The target is bacterial ribosome-binding factor A: MATTRQRRVAELLKQEISQILQREVSDPRVGFATVTGVEVTSDLREARVFVSVLGDQQQAEQSLAALQRAAGYVRSLLGRRVDLRVTPTLTFALDRSLELGSRVVDLIEQLEEEEDVGSGTRPAPGAEEEA

The starting binder is a nanobody: EVQLVESGGGQVETGGSLRLSCQASGSTDNIRLMAWFRQRPGKEREFVATIQISNGYATYGSSVKGRFTISRDNAKSTVYLQMNSLKPEDTAVYYCYAQRGNKPSWGQGTQVTVSS

The predicted pose of the binder on its target:
Amino acid sequence: MATTRQRRVAELLKQEISQILQREVSDPRVGFATVTGVEVTSDLREARVFVSVLGDQQQAEQSLAALQRAAGYVRSLLGRRVDLRVTPTLTFALDRSLELGSRVVDLIEQLEEEEDVGSGTRPAPGAEEEA
Amino acid sequence: EVQLVESGGGQVETGGSLRLSCQASGSTDNIRLMAWFRQRPGKEREFVATIQISNGYATYGSSVKGRFTISRDNAKSTVYLQMNSLKPEDTAVYYCYAQRGNKPSWGQGTQVTVSS
Repeated sequence: MATTRQRRVAELLKQEISQILQREVSDPRVGFATVTGVEVTSDLREARVFVSVLGDQQQAEQSLAALQRAAGYVRSLLGRRVDLRVTPTLTFALDRSLELGSRVVDLIEQLEEEEDVGSGTRPAPGAEEEA
Repeated sequence: EVQLVESGGGQVETGGSLRLSCQASGSTDNIRLMAWFRQRPGKEREFVATIQISNGYATYGSSVKGRFTISRDNAKSTVYLQMNSLKPEDTAVYYCYAQRGNKPSWGQGTQVTVSS
């Protein structure tokens, strides 16, 4: 489970990397990518950057390759924009959940589901019987 | 929030042309990408074309490349899809898509029907 610090750093990186990709990287293939999430290791030394890419599979693979070739450059810009002791190394990956998410979003719209009930039911065990 | 309104759909003969428009309204100044998707009868929604709003760079699905052209008019917050050499298999509901930051928005769709 990610710590509060990991989640806060991941959100900071998502915002900053998104801006860098939109404003500072000249390869047009990068412009079809959208940062959808970031995960960082517990020591904050490595970050996995998830992207979705508009286009067919070939476009997605070309965009991913361009992103990975630019990873060092993006990391250097990131280091100038964030106040971290160590700037994490970056690895880009396609966000496969967004491809499935188009189908899930359509289903959710029909069902109007809320996840508040089922997700909270790993009870802090029956031994804690106060409520 | 971004609202998208498509127009320009209709019926046309095989070999004909149509031009679709999608006008964005609301919080449009952060739109980075706009796109067209389509849903053919009995099929899932599929990618047609997309354009980067800042630089006009575009890419296309393989089934429409060479026949369709996406373009933009940033002053009107509008993108167009010029569809030439239309075929019966291009018959679909065409949806406009916009990416504002990480938030997608979809239009209601416009019907294109290509008769043989």

The site centers on target F32 and L54, two hydrophobic side chains, with target Q22, P28, G31, A33, T34, G55 and Q59 around them. The nanobody meets it with all three CDR loops and some framework. Numbering runs sequentially along each chain, not by an antibody scheme. Every structure and binding effect here is a computed prediction, not an experimental observation.

## Candidate 1

Binder L33 in CDR1 rests on target F32 and L54, while binder Q52 in CDR2 hydrogen-bonds to the target's P28 backbone. What follows from L to Y at position 33 with Q to L at position 52?

Result: Predicted binding is weaker, so the start remains the running best. The pose shifts, and both new residues keep their old neighbors. Leucine cannot make the hydrogen bond, a plausible cost, though tyrosine's bulk may also matter.

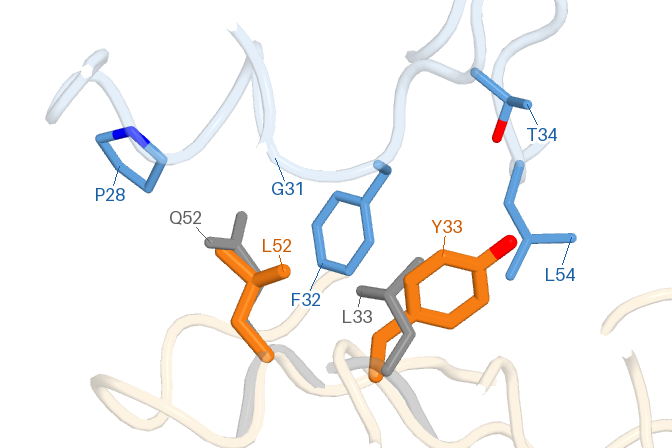
L33Y and Q52L near target P28, F32 and L54, with old side chains gray, new ones orange and target residues blue. These views use one predicted model apiece and draw its polar contacts as dashes; the description keeps to bonds found in a majority of the models.

## Candidate 2

What about L to P at position 33 alone, again replacing the leucine against target F32 and L54?

Result: Predicted binding is far weaker, and no reliable pose emerges. Proline probably removes packing and constrains the CDR1 backbone.

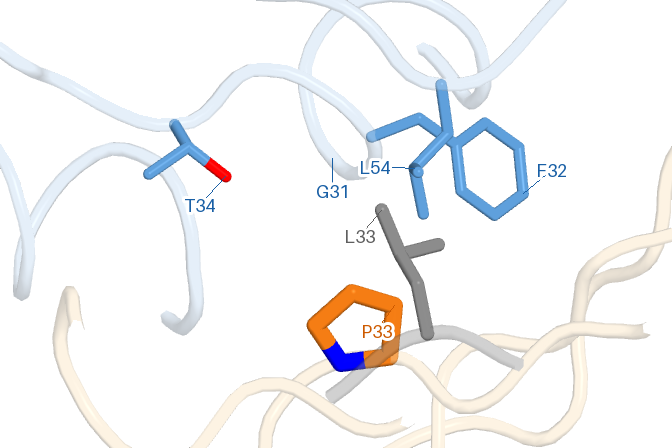
L33P beside target F32 and L54.

## Candidate 3

Binder R32 in CDR1 lies against target Q22 and hydrogen-bonds to target T34 and the backbone of target G31 and A33. Binder A58 in CDR2 grazes target F32. How does R to K at position 32 fare with A to S at position 58?

Result: The pair weakens predicted binding. In a shifted pose, the lysine only brushes target Q22, while the serine remains marginal. Charge alone seems unable to replace arginine's hydrogen bonds.

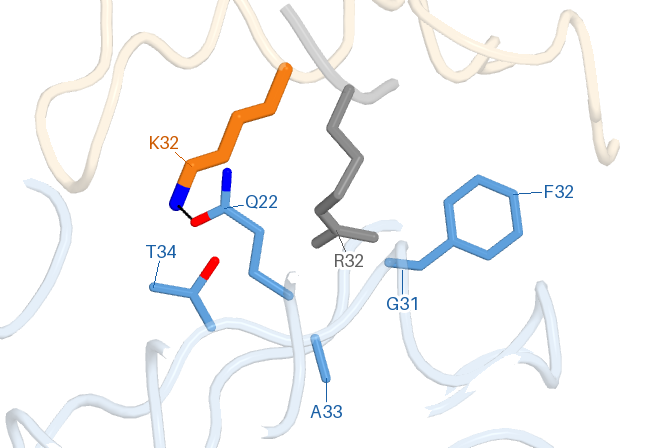
R32K near target Q22, G31, A33 and T34.

## Candidate 4

Binder Y97 in CDR3 leans on target L54. What does Y to D at position 97 do?

Result: Binding is predicted to be much weaker, with the binder's placement uncertain. A short, charged side chain is probably a poor cover for leucine.

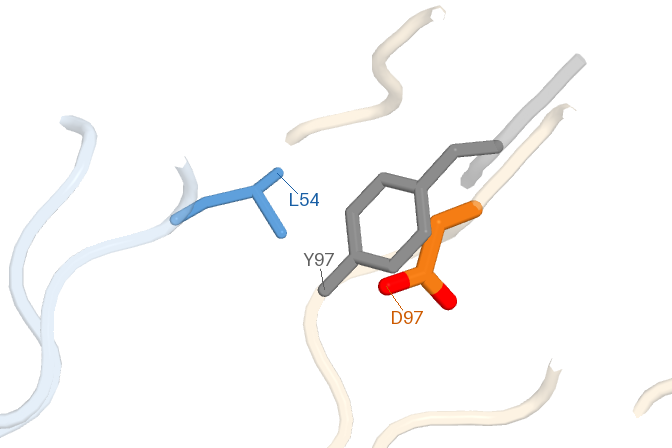
Y97D beside target L54.

## Candidate 5

In CDR2, binder Q52 hydrogen-bonds to the backbone of target P28, and binder Y57 sits against that proline. What happens with Q to E at position 52 and Y to I at position 57?

Result: Predicted binding is far weaker, without a dependable pose. Glutamate lacks glutamine's hydrogen-bond donor and isoleucine lacks the ring, so either could be responsible.

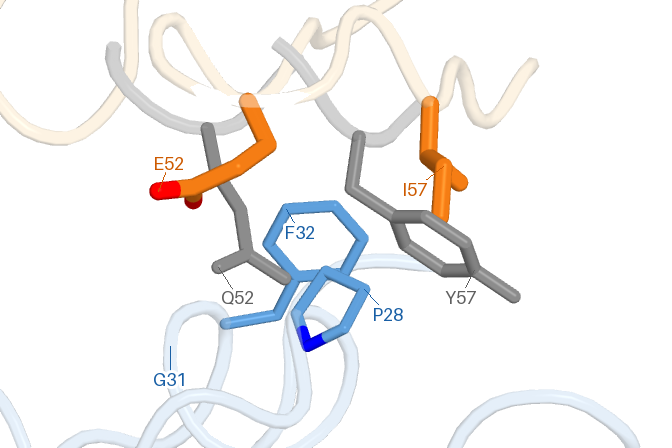
Q52E and Y57I near target P28, G31 and F32.

## Candidate 6

Binder L33 contacts target F32 and L54, and binder Y57 contacts target P28. What would you expect from L to R at position 33 with Y to F at position 57?

Result: Much weaker binding is predicted, and the pose is unresolved. Charge on the hydrophobic patch is the likelier culprit, but the lost hydroxyl is not tested separately.

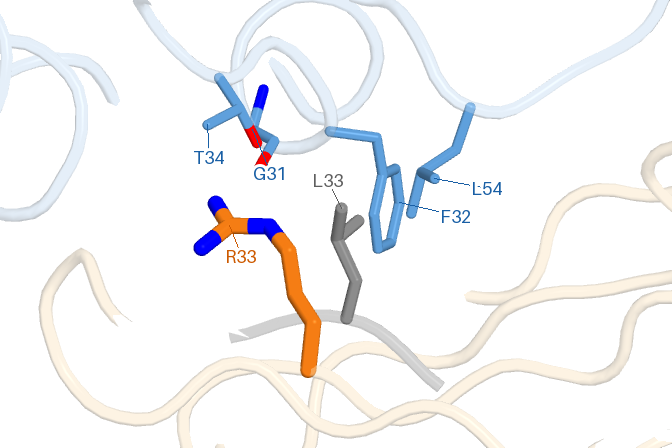
L33R near target F32 and L54.

## Candidate 7

Binder R32 hydrogen-bonds to target G31, A33 and T34, while binder T50 in CDR2 meets target F32 and L54. How do R to I at position 32 and T to I at position 50 compare?

Result: They leave predicted binding far weaker, with no trustworthy pose. Isoleucine cannot supply arginine's hydrogen bonds, and it may crowd position 50.

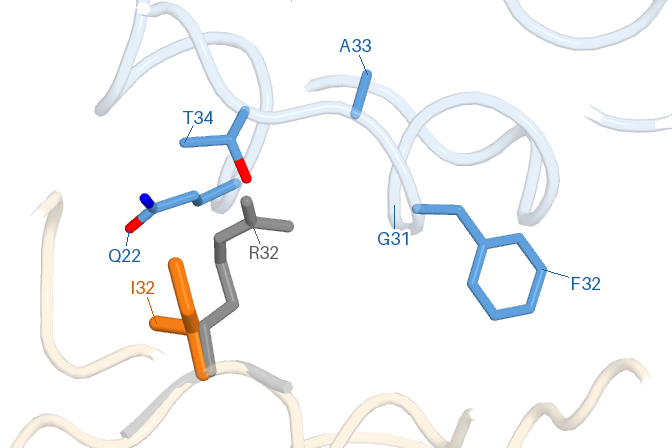
R32I laid onto the earlier pose, near target Q22, G31, A33 and T34.

## Candidate 8

What if the only mutation is Y to R at position 57, replacing the ring against target P28?

Result: Predicted binding is much weaker, and the complex cannot be modelled confidently. Aromatic rings stack well on proline, which suggests why a flexible, charged chain substitutes poorly.

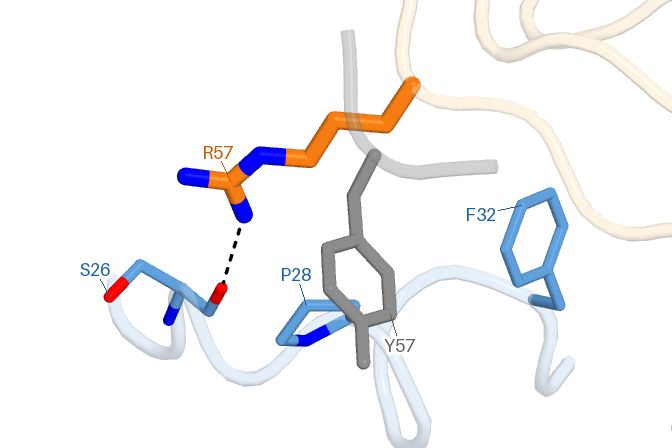
Y57R near target S26, P28 and F32.

## Candidate 9

Binder L33 covers target F32 and L54, and binder A35 in CDR1 skims that same target leucine. In CDR3, binder Q99 rests on target T34, and binder N102 brushes target K14, T34 and V35. What comes of L to R at position 33, A to E at position 35, Q to N at position 99 and N to P at position 102?

Result: Far weaker binding is predicted, with no settled pose. New charges near target L54 are plausible causes, though no mutation can be singled out.

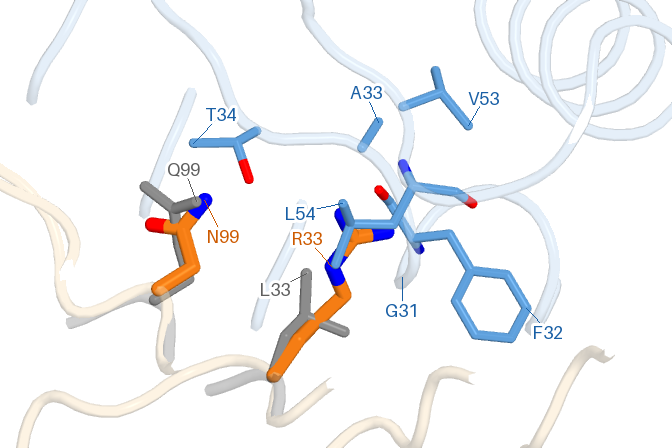
L33R and Q99N laid onto the earlier pose, near target F32, T34 and L54.

## Candidate 10

Binder A35 borders target L54, binder Y57 meets target P28, and binder Q99 and N102 adjoin target T34. What about A to V at position 35, Y to V at position 57, Q to D at position 99 and N to S at position 102?

Result: Predicted binding is much weaker and the pose uncertain. Losing the ring at position 57 may contribute, as candidate 8 suggests.

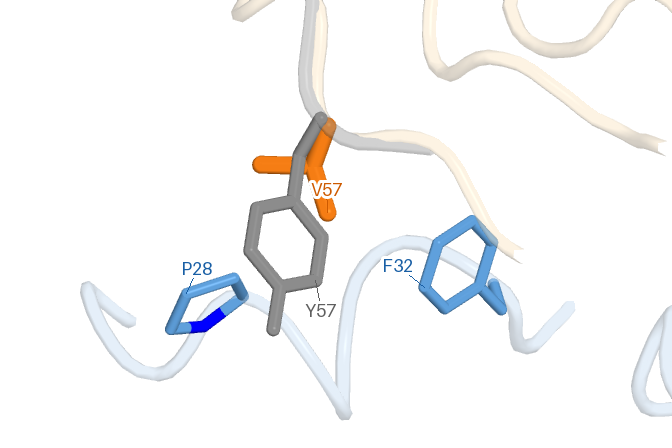
Y57V laid onto the earlier pose, near target P28 and F32.

## Candidate 11

Binder L33 touches target F32 and L54. Binder T59 in CDR2 also touches target F32 and hydrogen-bonds to target Q59. How does L to I at position 33 fare with T to M at position 59?

Result: This pair gives far weaker predicted binding and no reliable pose. Methionine gives up threonine's hydroxyl, which may matter, but the two effects are not separated.

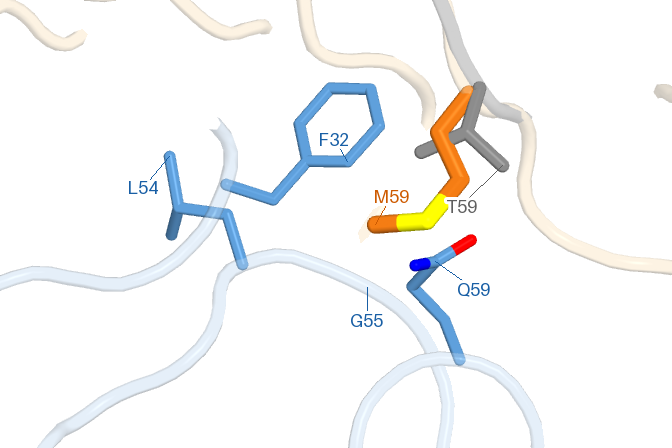
T59M laid onto the earlier pose, near target F32 and Q59.

## Candidate 12

Binder N102 makes only glancing contact with target K14, T34 and V35. What does N to L at position 102 bring?

Result: Predicted binding is stronger, and this candidate replaces the start as the running best. The pose shifts, the leucine settles against target T34 and T36, and binder Q99 gains a hydrogen bond to target T34. Leucine probably suits the threonines' methyl groups.

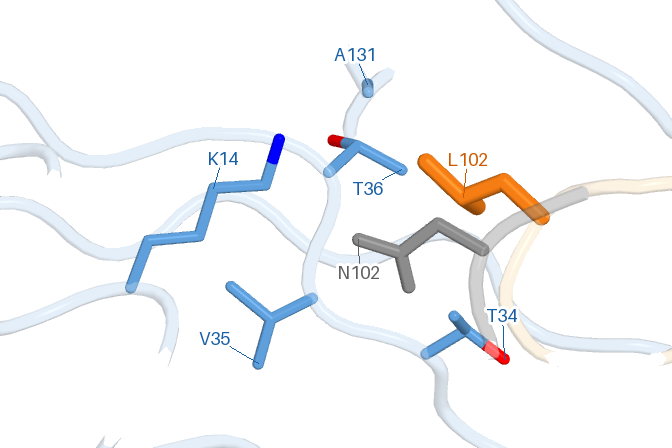
N102L near target K14, T34, V35 and T36.

## Candidate 13

Binder N55 in CDR2 grazes target P28, and binder G101 in CDR3 grazes target T34. What follows from N to Y at position 55 with G to R at position 101?

Result: Binding is predicted to be far weaker. The tyrosine only skims target Q22, and the arginine target T34. As the pose moves, binder F47 replaces binder F37 against target L54, and binder W106 reaches target V105. These contacts do not clearly explain so large a loss.

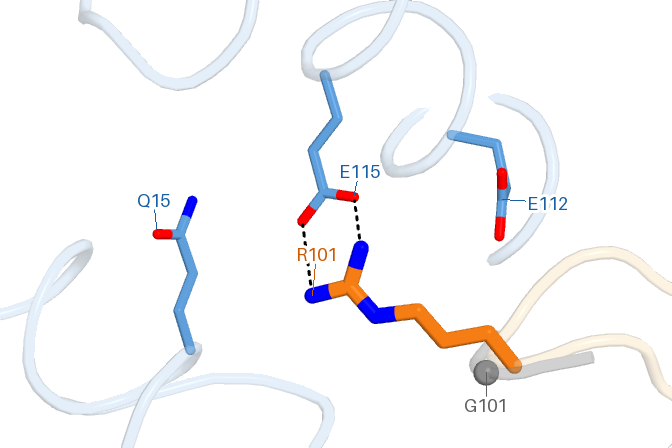
G101R with target Q15, E112 and E115.

## Candidate 14

Binder N30 in CDR1 has no steady contact. Binder L33 meets target F32 and L54, binder T59 meets target F32 and Q59, and binder L102 meets target T34 and T36. What happens with N to G at position 30, L to I at position 33, T to R at position 59 and L to N at position 102?

Result: Stronger binding is predicted, and all four mutations enter the running best, including the return to asparagine. In a shifted pose, binder I33 keeps the hydrophobic contacts and binder N102 rests on target T34. Binder R59 retains its packing and hydrogen-bonds to target S63 and the backbone of target L54 and Q59. The backbone of binder Y60 also bonds to target Q59. This network is a likely source of the gain, though arginine is not tested alone.

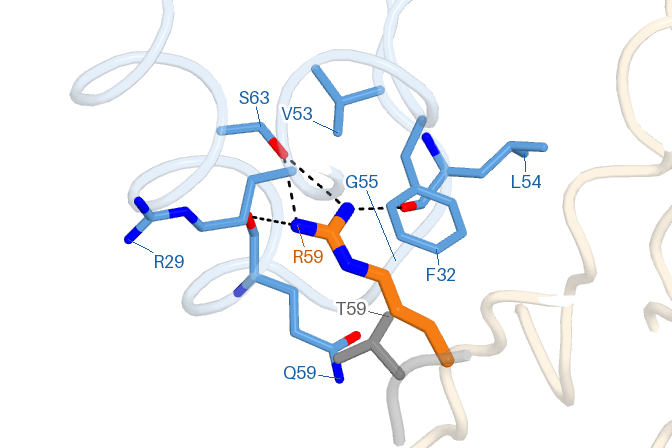
T59R near target F32, L54, Q59 and S63.

## Candidate 15

Binder D29 in CDR1 makes no lasting contact, while binder Q99 lies on target T34. What do you expect from D to S at position 29 with Q to I at position 99?

Result: Predicted binding is stronger, making this the running best. The serine stays clear, and the isoleucine only brushes target T34 and L54. As the pose shifts, binder N102 gains hydrogen bonds to target S18 and Q22, while binder R32 loses its bond to target A33. The benefit may therefore be indirect.

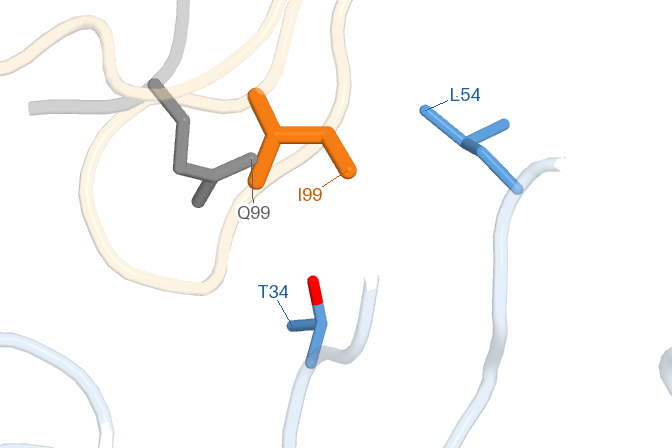
Q99I near target T34 and L54.

## Candidate 16

Binder P104 in CDR3 has no regular partner on the target. What does P to T at position 104 do?

Result: Predicted binding is about the same, and the running best stands. Although the pose shifts, threonine finds no steady partner either, which may explain the indifference.

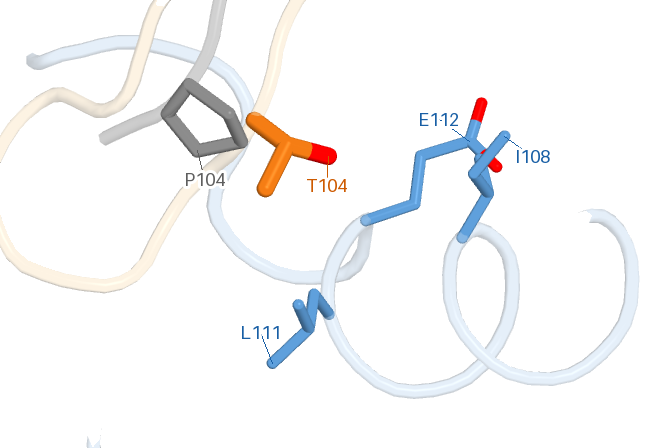
P104T with target I108, L111 and E112.

## Candidate 17

Binder A58 just reaches target F32. What comes of A to Y at position 58?

Result: Predicted binding is essentially unchanged, so the mutation is not kept. In a shifted pose, the tyrosine meets target R122 and A124. These lie in a possibly flexible tail, where contact may be worth little.

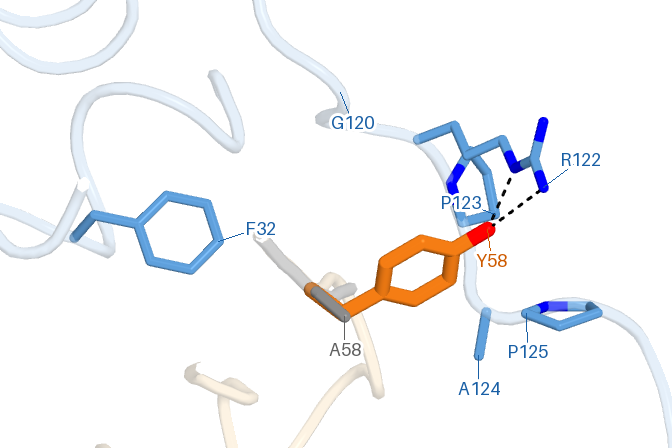
A58Y with the old binder laid onto the new pose, near target F32, R122 and A124.

## What the predictions favor

The overall best is candidate 15: EVQLVESGGGQVETGGSLRLSCQASGSTSGIRIMAWFRQRPGKEREFVATIQISNGYARYGSSVKGRFTISRDNAKSTVYLQMNSLKPEDTAVYYCYAIRGNKPSWGQGTQVTVSS

It carries D to S at position 29, N to G at position 30, L to I at position 33, T to R at position 59 and Q to I at position 99. Its predicted binding is far stronger than the start's, and its interface is modelled confidently.

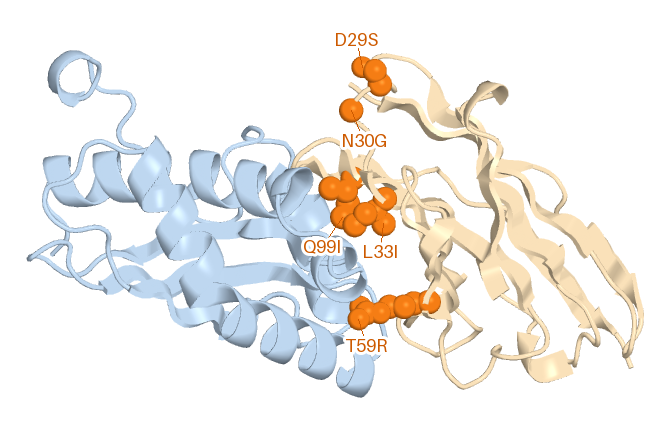
The final complex, with the target pale blue, the binder pale orange and side chains that differ from the start as orange spheres.

The predictions favor an uncharged, largely hydrophobic cover over target F32, L54 and G55, supplied by leucine or isoleucine at binder position 33 along with binder F37, F47, T50 and Y97. They also favor tyrosine at position 57 against target P28.

Around that core, they favor hydrogen bonds: binder R32 to target T34, binder Q52 to the target's P28 backbone, and binder R59 to target S63 and nearby backbone. Position 102 can serve through leucine's packing or, in the final setting, asparagine's bonds to target S18, Q22 and the V35 backbone.

The clearest things to avoid are proline at binder position 33, arginine at 57 and aspartate at 97, each of which greatly weakens predicted binding alone. With less certainty, the combined mutations also argue against charge at positions 33 and 35, and against giving up the hydrogen bonds made from positions 32, 52 and 59.